Substitutions in a minibinder against an Actinomycetes thioesterase

The target is a thioesterase from Actinomycetes, possibly one domain of it: MSDLERDLYPHWVSVPTRWSDNDQFGHVNNAVHYSVMDTTINNWLKAHDFDVAQGGDTINLIPETGCRYLAEMSYPDVFEVGLRALSVGRSSVRWECALVRASDGELVALATSAHVFVDAVTRRPSAVPQALRASLEELVTGPIS

The starting binder is: SYRDYITEEDANIIVEFVKSDGYEEKEELIDNAILYLKAGGLAYLSAEELREIAEELYEKMQQ

Modelled complex:
């Protein structure tokens, strides 16, 4: 992954693979990529004072995710995970994670998730909390992916 | 018709939020309406059914 492409992702974390992530063919099972993305997004949200586990009037639901698998990943290696927002609407966020193999810098996957914020009781659309919106807007970058 | 699946109040709220997201292209507006329909409990519908409902909501946005 080029330095220019890497600069599109304001937030980076390292997620080590586990021995059990490998399937019988010696490669990380595709379900792991979703878990890596989902954890990365939710840890970011929690660090910015949005945690569904704390309860509240607004929750986020995830009606849509996607993943493009570009190269293989295997234990023992590390996912370097870049996080950005592709768009931030009044009550929706479209996330993208770049999953990079730490050993050689190869982009192994592009994963996406669409979150919608809703009232916890009625499930009607609800605005992204104002403090969270400011932080989300710092994650919005250009369209290269 | 969307009235078979959601109330008029729910339709108005979805329309209001999709319009305020700032997208202007038809396909973007439809895609966002689909997200809210799924989140509101209609994720069991087929992609074709969801799109038909979302196109009706798009027409409502134009009124």
């Amino acid at each position: 992954m080029s330095d220019l492409e890497r600069d599109l992702y304001p937030h980076w974390v390292s997620v080590p693979t586990r021995w059990s992530d490998n399937d019988q063919f010696g490669h990380v099972n595709n379900a792991v990529h979703y878990s890596v993305m989902d954890t990365t997004i939710n840890n970011w949200l929690k660090a910015h004072d949005f945690d569904v586990a704390q309860g509240g009037d607004t929750i986020n639901l995830i009606p849509e995710t996607g993943c493009r698998y570009l190269a293989e990943m295997s234990y023992p290696d590390v996912f370097e995970v870049g996080l950005r927002a592709l768009s931030v609407g009044r009550s929706s966020v479209r996330w993208e994670c770049a999953l990079v193999r730490a050993s050689d810098g190869e982009l192994v996957a592009l994963a996406t998730s669409a979150h919608v914020f809703v009232d916890a009781v009625t499930r009607r659309p609800s605005a992204v909390p104002q403090a969270l919106r400011a932080s989300l807007e710092e994650l919005v970058t250009g369209p290269i992916s | 018709s969307y009235r078979d699946y959601i109330t008029e109040e729910d339709a108005n709220i979805i329309v209001e939020f999709v319009k305020s997201d700032g997208y202007e292209e038809k396909e973007e507006l439809i895609d966002n309406a689909i997200l809210y329909l799924k989140a509101g409990g209609l994720a069991y519908l087929s992609a074709e059914e969801l799109r038909e409902i979302a196109e009706e909501l798009y027409e409502k946005m134009q009124q």

All structures and binding outcomes here are computer predictions, not measurements.

1. Problem: Give me a call on p.Phe17His in the binder's first helix: keep, cut, or indifferent? Solution: Indifferent; predicted binding is flat, so the starting design remains the running best. Phe17 rests against the target's Arg90, Ser91, Pro125 and Ser126. Histidine retains most of this packing and hydrogen bonds to Ser91, apparently an even trade.

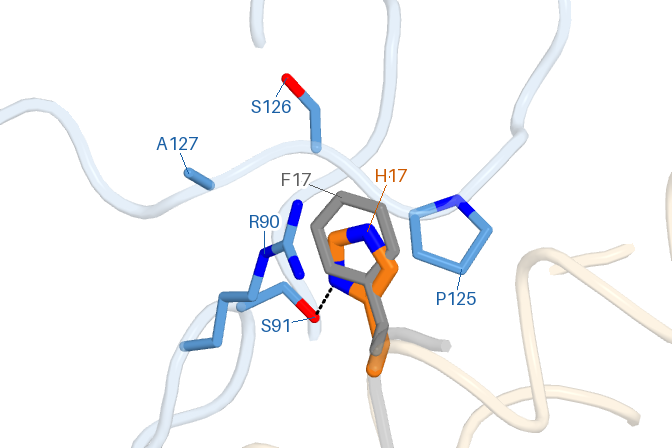
The binder's p.Phe17His near target Arg90, Ser91 and Pro125, with the old side chain gray, the new one orange and target residues blue. Only one of the repeated predictions is pictured each time, with dashes for its possible hydrogen bonds; a bond that most other predictions lack is treated as absent in the text.

2. Problem: Sort p.Asn32Gln, in the second helix, into one of three bins: stronger predicted binder, weaker, or no change. Solution: Stronger, and it becomes the running best. Asn32 hydrogen bonds to the target's Arg94, while glutamine, one carbon longer, also reaches Ser92. That reach probably outweighs the packing lost between binder Tyr36 and target Ser91.

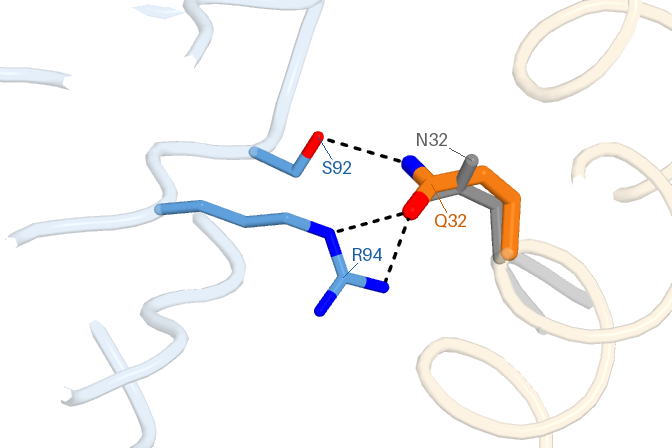
p.Asn32Gln beside target Ser92 and Arg94.

3. Problem: In the model, do p.Ile14Tyr and p.Ser20Asp together tighten or loosen the complex? Solution: They tighten the modelled complex, and both carry forward. In the first helix, Ile14 only grazes the target's Pro125, whereas the tyrosine ring lies against it. Asp20 keeps serine's contact with target Arg90 and adds a salt bridge. Either substitution could supply the gain.

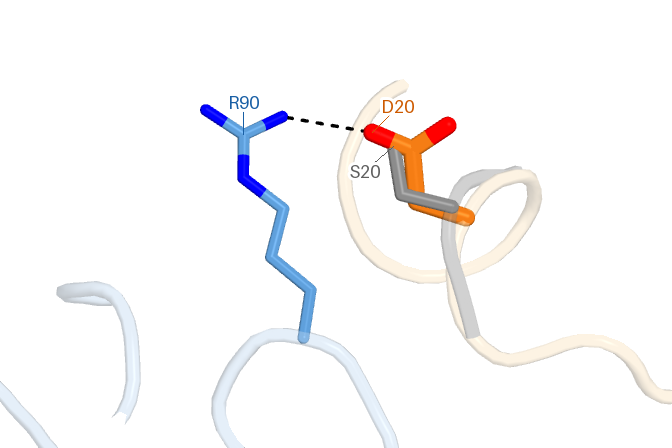
p.Ser20Asp beside target Arg90.

4. Problem: Is the p.Glu27Asp mutant predicted to be a stronger binder? Solution: No, it is expected to bind about as well, and Glu27 stays. Neither acid makes lasting contact with the target from this spot in the second helix, so shortening the side chain seems to matter little.

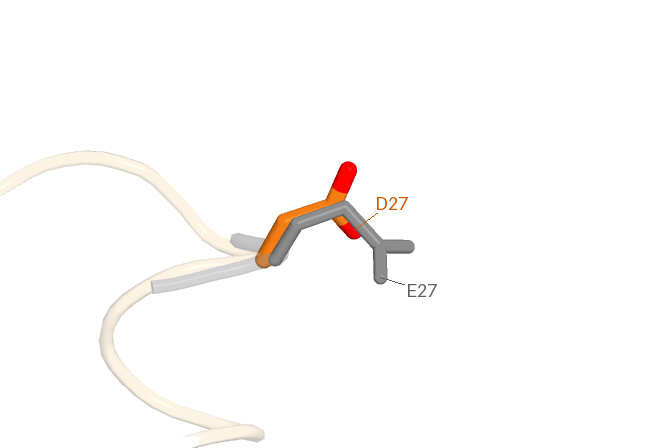
p.Glu27Asp, with no target residue near enough to draw.

5. Problem: What is your call on p.Glu28Ile with p.Asp31Ala: keep, cut, or indifferent? Solution: Cut; predicted binding worsens sharply. Both sit in the second helix, where position 28 stays clear of the target and position 31 only brushes its Arg94, before and after. Binder Glu16 also loses its salt bridge to target Arg90. These contacts hardly explain so large a drop, though removing two acids may weaken attraction to this arginine-rich surface.

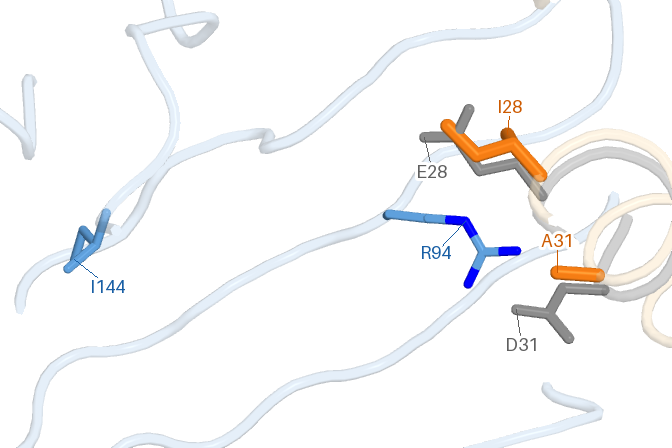
p.Asp31Ala and p.Glu28Ile with target Arg94 and Ile144.

6. Problem: Which bin suits p.Phe17Tyr, p.Tyr23Met and p.Leu35Arg together: stronger, weaker, or no change? Solution: A much weaker predicted binder, so all are dropped. The model cannot place this mutant reliably. In the running best, Phe17 lies against target Pro125 and nearby residues, the loop's Tyr23 hydrogen bonds to target Ser87, and Leu35 in the second helix covers target Pro63, Glu64, Arg94, Ala114 and Val116. An arginine on that partly nonpolar patch is a plausible culprit, but is not tested alone.

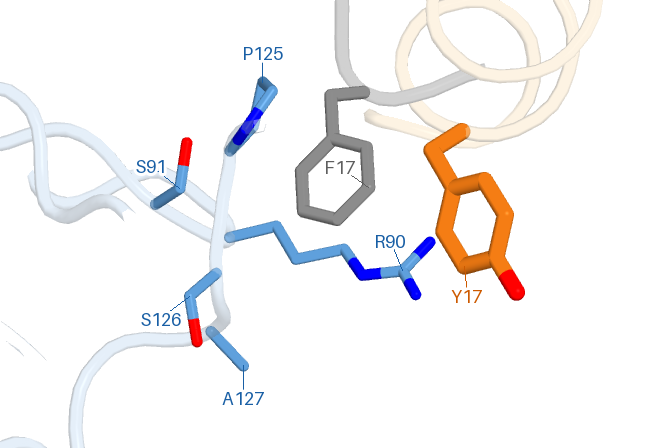
p.Phe17Tyr, laid onto the earlier design's pose, near target Arg90, Ser91 and Pro125.

7. Problem: Do p.Tyr23Val and p.Gln32Tyr tighten or loosen the modelled complex? Solution: They loosen it greatly in the model, and neither is kept. Val23 cannot make tyrosine's hydrogen bond to target Ser87. Tyr32 picks up that serine but abandons glutamine's bonds to target Ser92 and Arg94. A new bond from binder Asp21 to target Ser92 evidently fails to compensate.

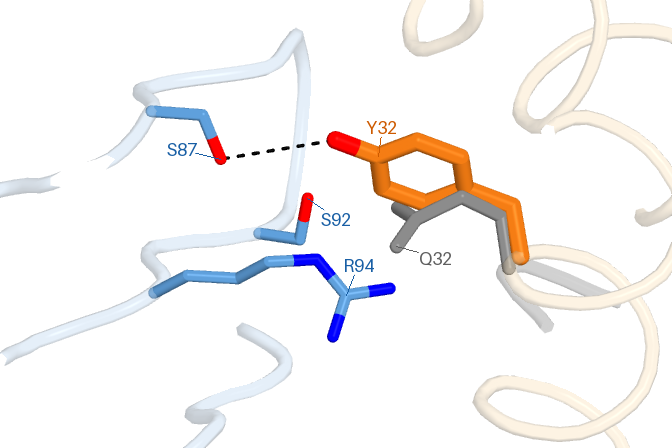
p.Gln32Tyr with target Ser87, Ser92 and Arg94.

8. Problem: Is the mutant with p.Glu9Tyr, p.Asp21Ser and p.Tyr23Leu a stronger binder? Solution: No, it is predicted to be far weaker and is discarded. In the first helix, Tyr9 still leans on target Arg124 but lacks glutamate's salt bridge. Ser21 merely skims target Gly89 and loses aspartate's hydrogen bond to the Arg90 backbone. Leu23 gives up target Ser87. The losses may add up, but their shares are unknown.

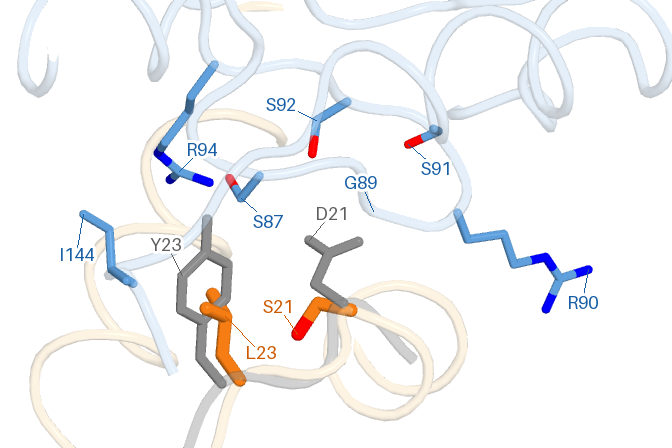
p.Asp21Ser and p.Tyr23Leu near target Ser87, Gly89 and Arg90.

9. Problem: Keep, cut, or indifferent on p.Arg3Lys, p.Ile34Thr and p.Leu35Ile? Solution: Keep; predicted binding improves, and all three enter the running best. Position 3, in the binder's opening loop, stays off the target, while Thr34 in the second helix newly grazes target Glu64. Ile35 covers leucine's patch except for target Ala114, and binder Asp21 gains a hydrogen bond to target Ser92. The branched isoleucine may fit better, but these small shifts leave the cause unclear.

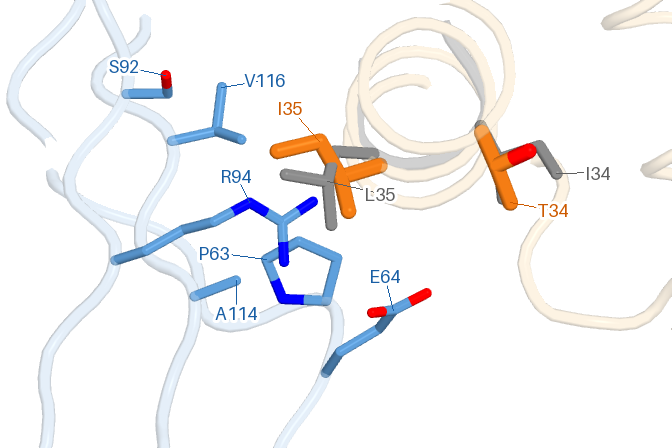
p.Leu35Ile and p.Ile34Thr near target Pro63, Glu64, Arg94 and Val116.

10. Problem: Sort p.Asp21His with p.Tyr36Asp: stronger, weaker, or no change? Solution: Far weaker by prediction, with no dependable placement on the target, so both are dropped. Asp21 normally hydrogen bonds to target Ser92 and the Arg90 backbone. Tyr36, in the second helix, bonds to target Ser91 and covers Val116 and Pro125. A short, charged aspartate probably suits those nonpolar residues poorly, though His21 may share the blame.

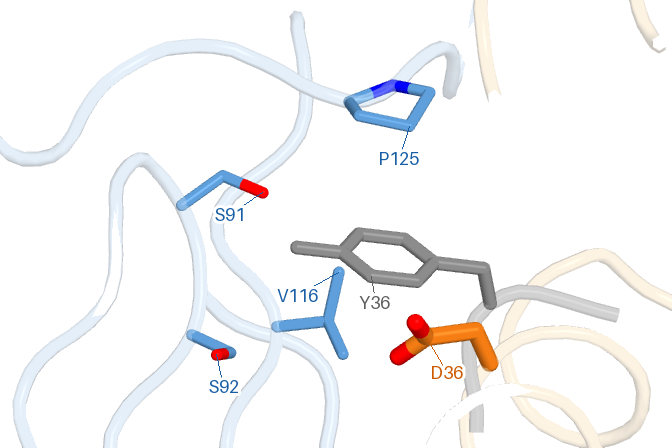
p.Tyr36Asp, laid onto the earlier design's pose, near target Ser91, Val116 and Pro125.

11. Problem: In the model, does combining p.Phe17His and p.Glu27Asp tighten or loosen the complex? Solution: Neither; the modelled complex is about as stable, and the running best stands. His17 again hydrogen bonds to target Ser91, while binder Tyr36 swaps its own bond to that serine for simple packing. Asp27 remains out of contact. One bond seems merely to replace another.

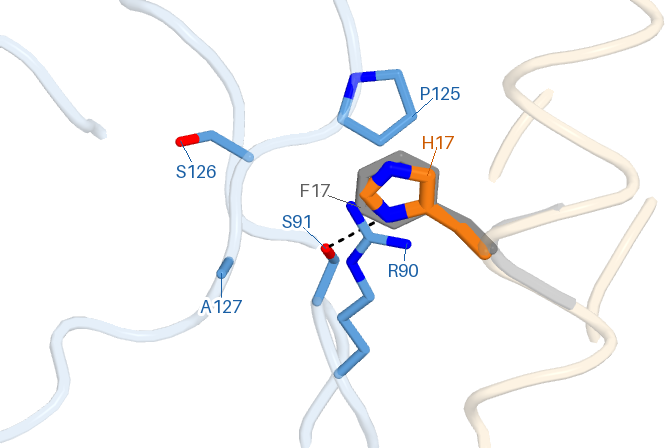
p.Phe17His near target Arg90, Ser91 and Pro125.

12. Problem: Does p.Tyr36Glu with p.Ala39Ile make a stronger binder? Solution: No, predicted binding is much weaker, and both are rejected. The model finds no trustworthy arrangement. Glutamate again puts an acid where the ring covered target Val116 and Pro125. Further along the helix, Ala39 sits against target Leu61 and Val116, where isoleucine may be too bulky. Either could be responsible.

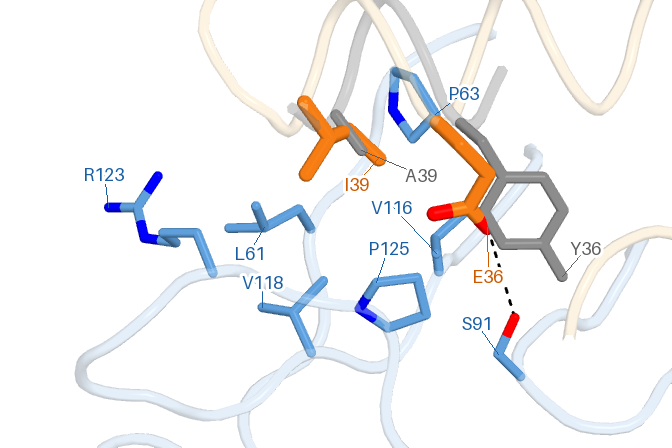
p.Ala39Ile and p.Tyr36Glu near target Leu61, Val116 and Pro125.

13. Problem: Make a call on p.Glu16Ser, p.Phe17His and p.Glu49Lys: keep, cut, or indifferent? Solution: Indifferent; computed binding is flat, and none carries forward. In the first helix, Ser16 replaces a salt bridge to target Arg90 with a hydrogen bond. His17 bonds to target Arg90 and Ser91, while binder Tyr36 loses its Ser91 bond. Lys49, in the third helix, misses the target as glutamate does. The Glu16 bridge looks dispensable here, perhaps because binder Asp20 also pairs with that arginine.

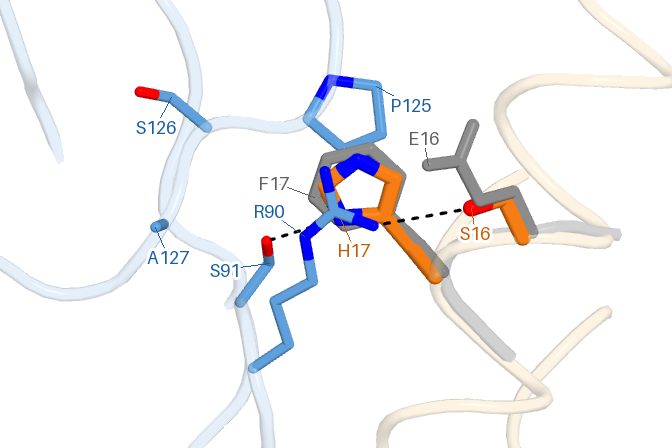
p.Phe17His and p.Glu16Ser near target Arg90, Ser91 and Pro125.

14. Problem: Where does p.Phe17Leu with p.Asp20Glu belong: stronger, weaker, or no change? Solution: Among the stronger predicted binders, and it becomes the running best. Leu17 keeps target Arg90, Ser91 and Pro125 but releases Ser126, and Glu20 preserves the Arg90 salt bridge. Binder Tyr36 now touches and hydrogen bonds to target Ser92. Meanwhile binder Ile13 leaves target Arg124, and binder Asp21 leaves target Gly89 and the Arg90 backbone. The smaller leucine may let the helices settle differently.

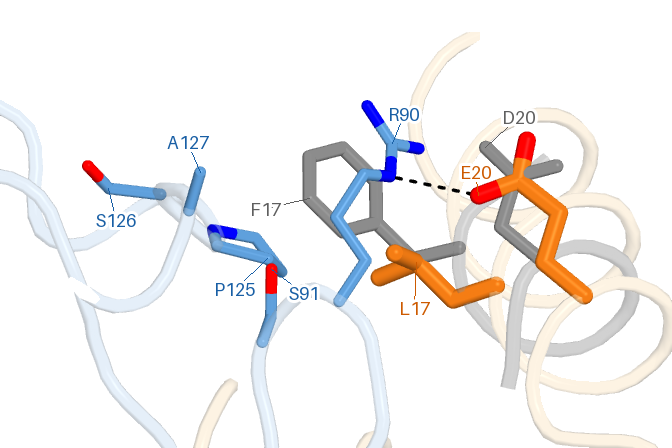
p.Phe17Leu and p.Asp20Glu near target Arg90, Ser91 and Pro125.

15. Problem: Does the reversal p.Leu17Phe tighten or loosen the modelled complex? Solution: It loosens the predicted complex greatly, so Leu17 stays. Phenylalanine regains target Ser126, and binder Ile13, Asp21 and Gln32 recover earlier contacts, but binder Tyr36 loses target Ser92. This lone substitution shows that the model prefers leucine when Glu20 is present. Overall fit seems to matter more than additional contacts.

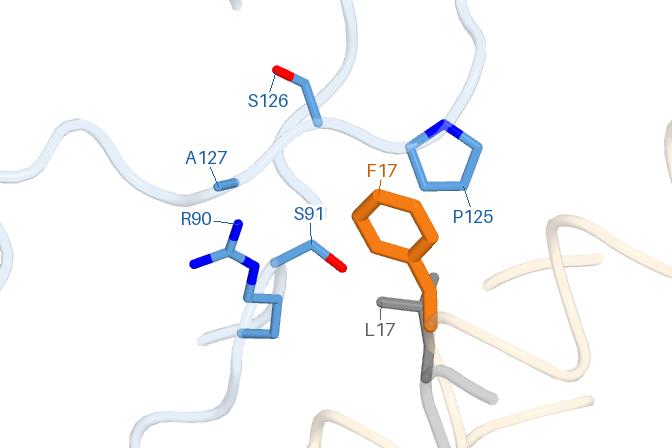
p.Leu17Phe near target Arg90, Ser91, Pro125 and Ser126.

16. Problem: Is the p.Asp10Asn and p.Tyr23Phe mutant a stronger binder? Solution: No, it is expected to be far weaker and is set aside. Its position on the target is uncertain. Asn10 removes the charge behind a salt bridge from the first helix to target Arg124. Phe23 retains the ring that rested on target Ile144 but lacks the hydroxyl for Ser87. Both nearly preserve shape, suggesting that at least one of these polar interactions matters.

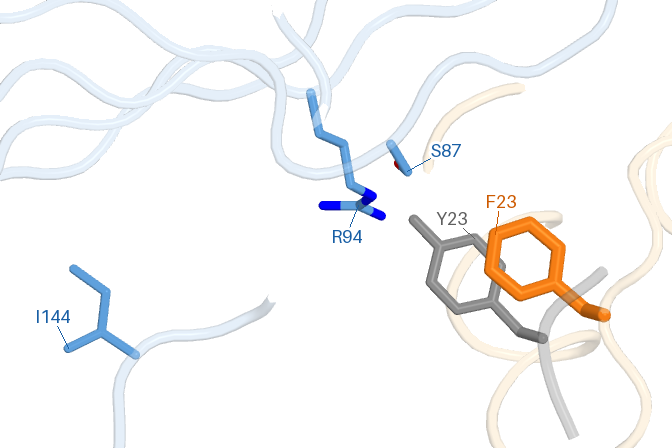
p.Tyr23Phe with target Ser87, Arg94 and Ile144.

17. Problem: Your call on p.Glu9Lys, p.Ile13Val and p.Leu17His: keep, cut, or indifferent? Solution: Cut; predicted binding falls steeply. Lys9 puts a positive charge beside target Arg124, probably turning attraction into repulsion. Val13 still touches target Pro125. His17 hydrogen bonds to target Ser91, but binder Tyr36 loses target Ser92, as it does with Phe17. Histidine's earlier neutrality was relative to phenylalanine, so it may contribute to the loss here.

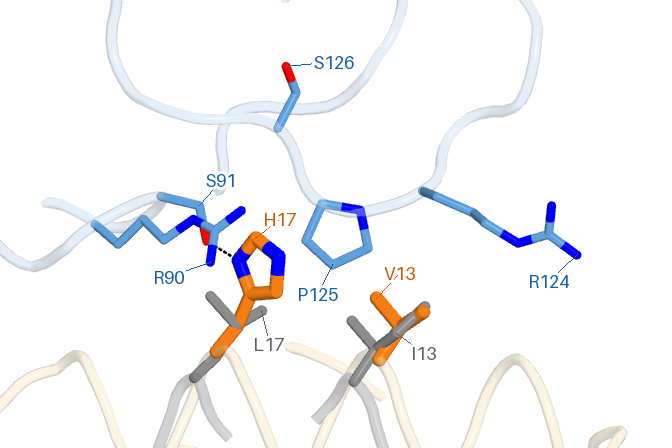
p.Leu17His and p.Ile13Val near target Ser91, Arg124 and Pro125.

18. Problem: Sort p.Glu9Asp with p.Leu17Met: stronger, weaker, or no change? Solution: Much weaker in the prediction, so the running best holds. Asp9 keeps the charge but loses target Arg124, presumably for lack of reach. Met17 retains only Pro125 of leucine's target partners, and binder Ile13 slips off that proline. A new salt bridge from binder Lys38 to target Glu64 apparently cannot offset this.

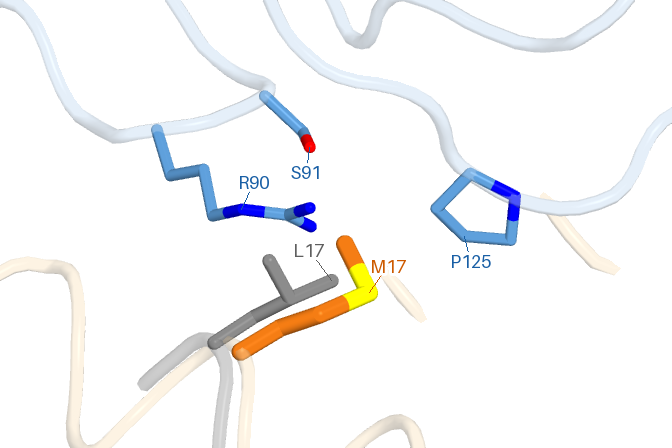
p.Leu17Met near target Arg90, Ser91 and Pro125.

The best design overall is mutant 14, predicted to bind far better than the start, with a confidently modelled interface. It carries p.Arg3Lys, p.Ile14Tyr, p.Phe17Leu, p.Ser20Glu, p.Asn32Gln, p.Ile34Thr and p.Leu35Ile: SYKDYITEEDANIYVELVKEDGYEEKEELIDQATIYLKAGGLAYLSAEELREIAEELYEKMQQ

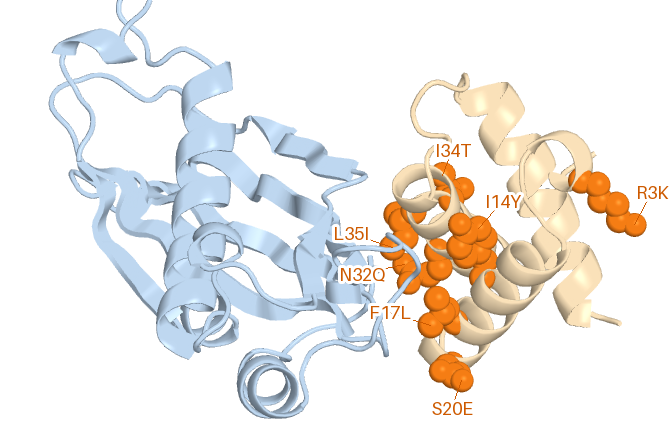
The final complex, with the target pale blue, the binder pale orange and side chains that differ from the start as orange spheres.

For this target, the predictions favor acids facing its arginines and nonpolar side chains on its proline and valine patches. In the binder's first helix, Glu9 and Asp10 pair with target Arg124, and Glu20 with Arg90. Binder Ile13, Tyr14 and Leu17 gather around target Pro125, with leucine preferred to phenylalanine alongside Glu20. In the loop, binder Tyr23 offers a hydroxyl to target Ser87 and a ring to Ile144.

In the second helix, the predictions favor glutamine over asparagine at 32, facing target Arg94. Binder Ile35, Tyr36 and the small Ala39 cover target Val116, with Tyr36 also bonding to Ser92, while binder Ile35 and Lys38 rest on target Pro63.

The predictions disfavor mutants that replace binder Glu9 or Tyr23, put charges at 35 or 36, enlarge Ala39, or remove the acids at 10, 21, or 28 and 31. Those warnings all come from combined substitutions, so the cost of each alone remains unknown.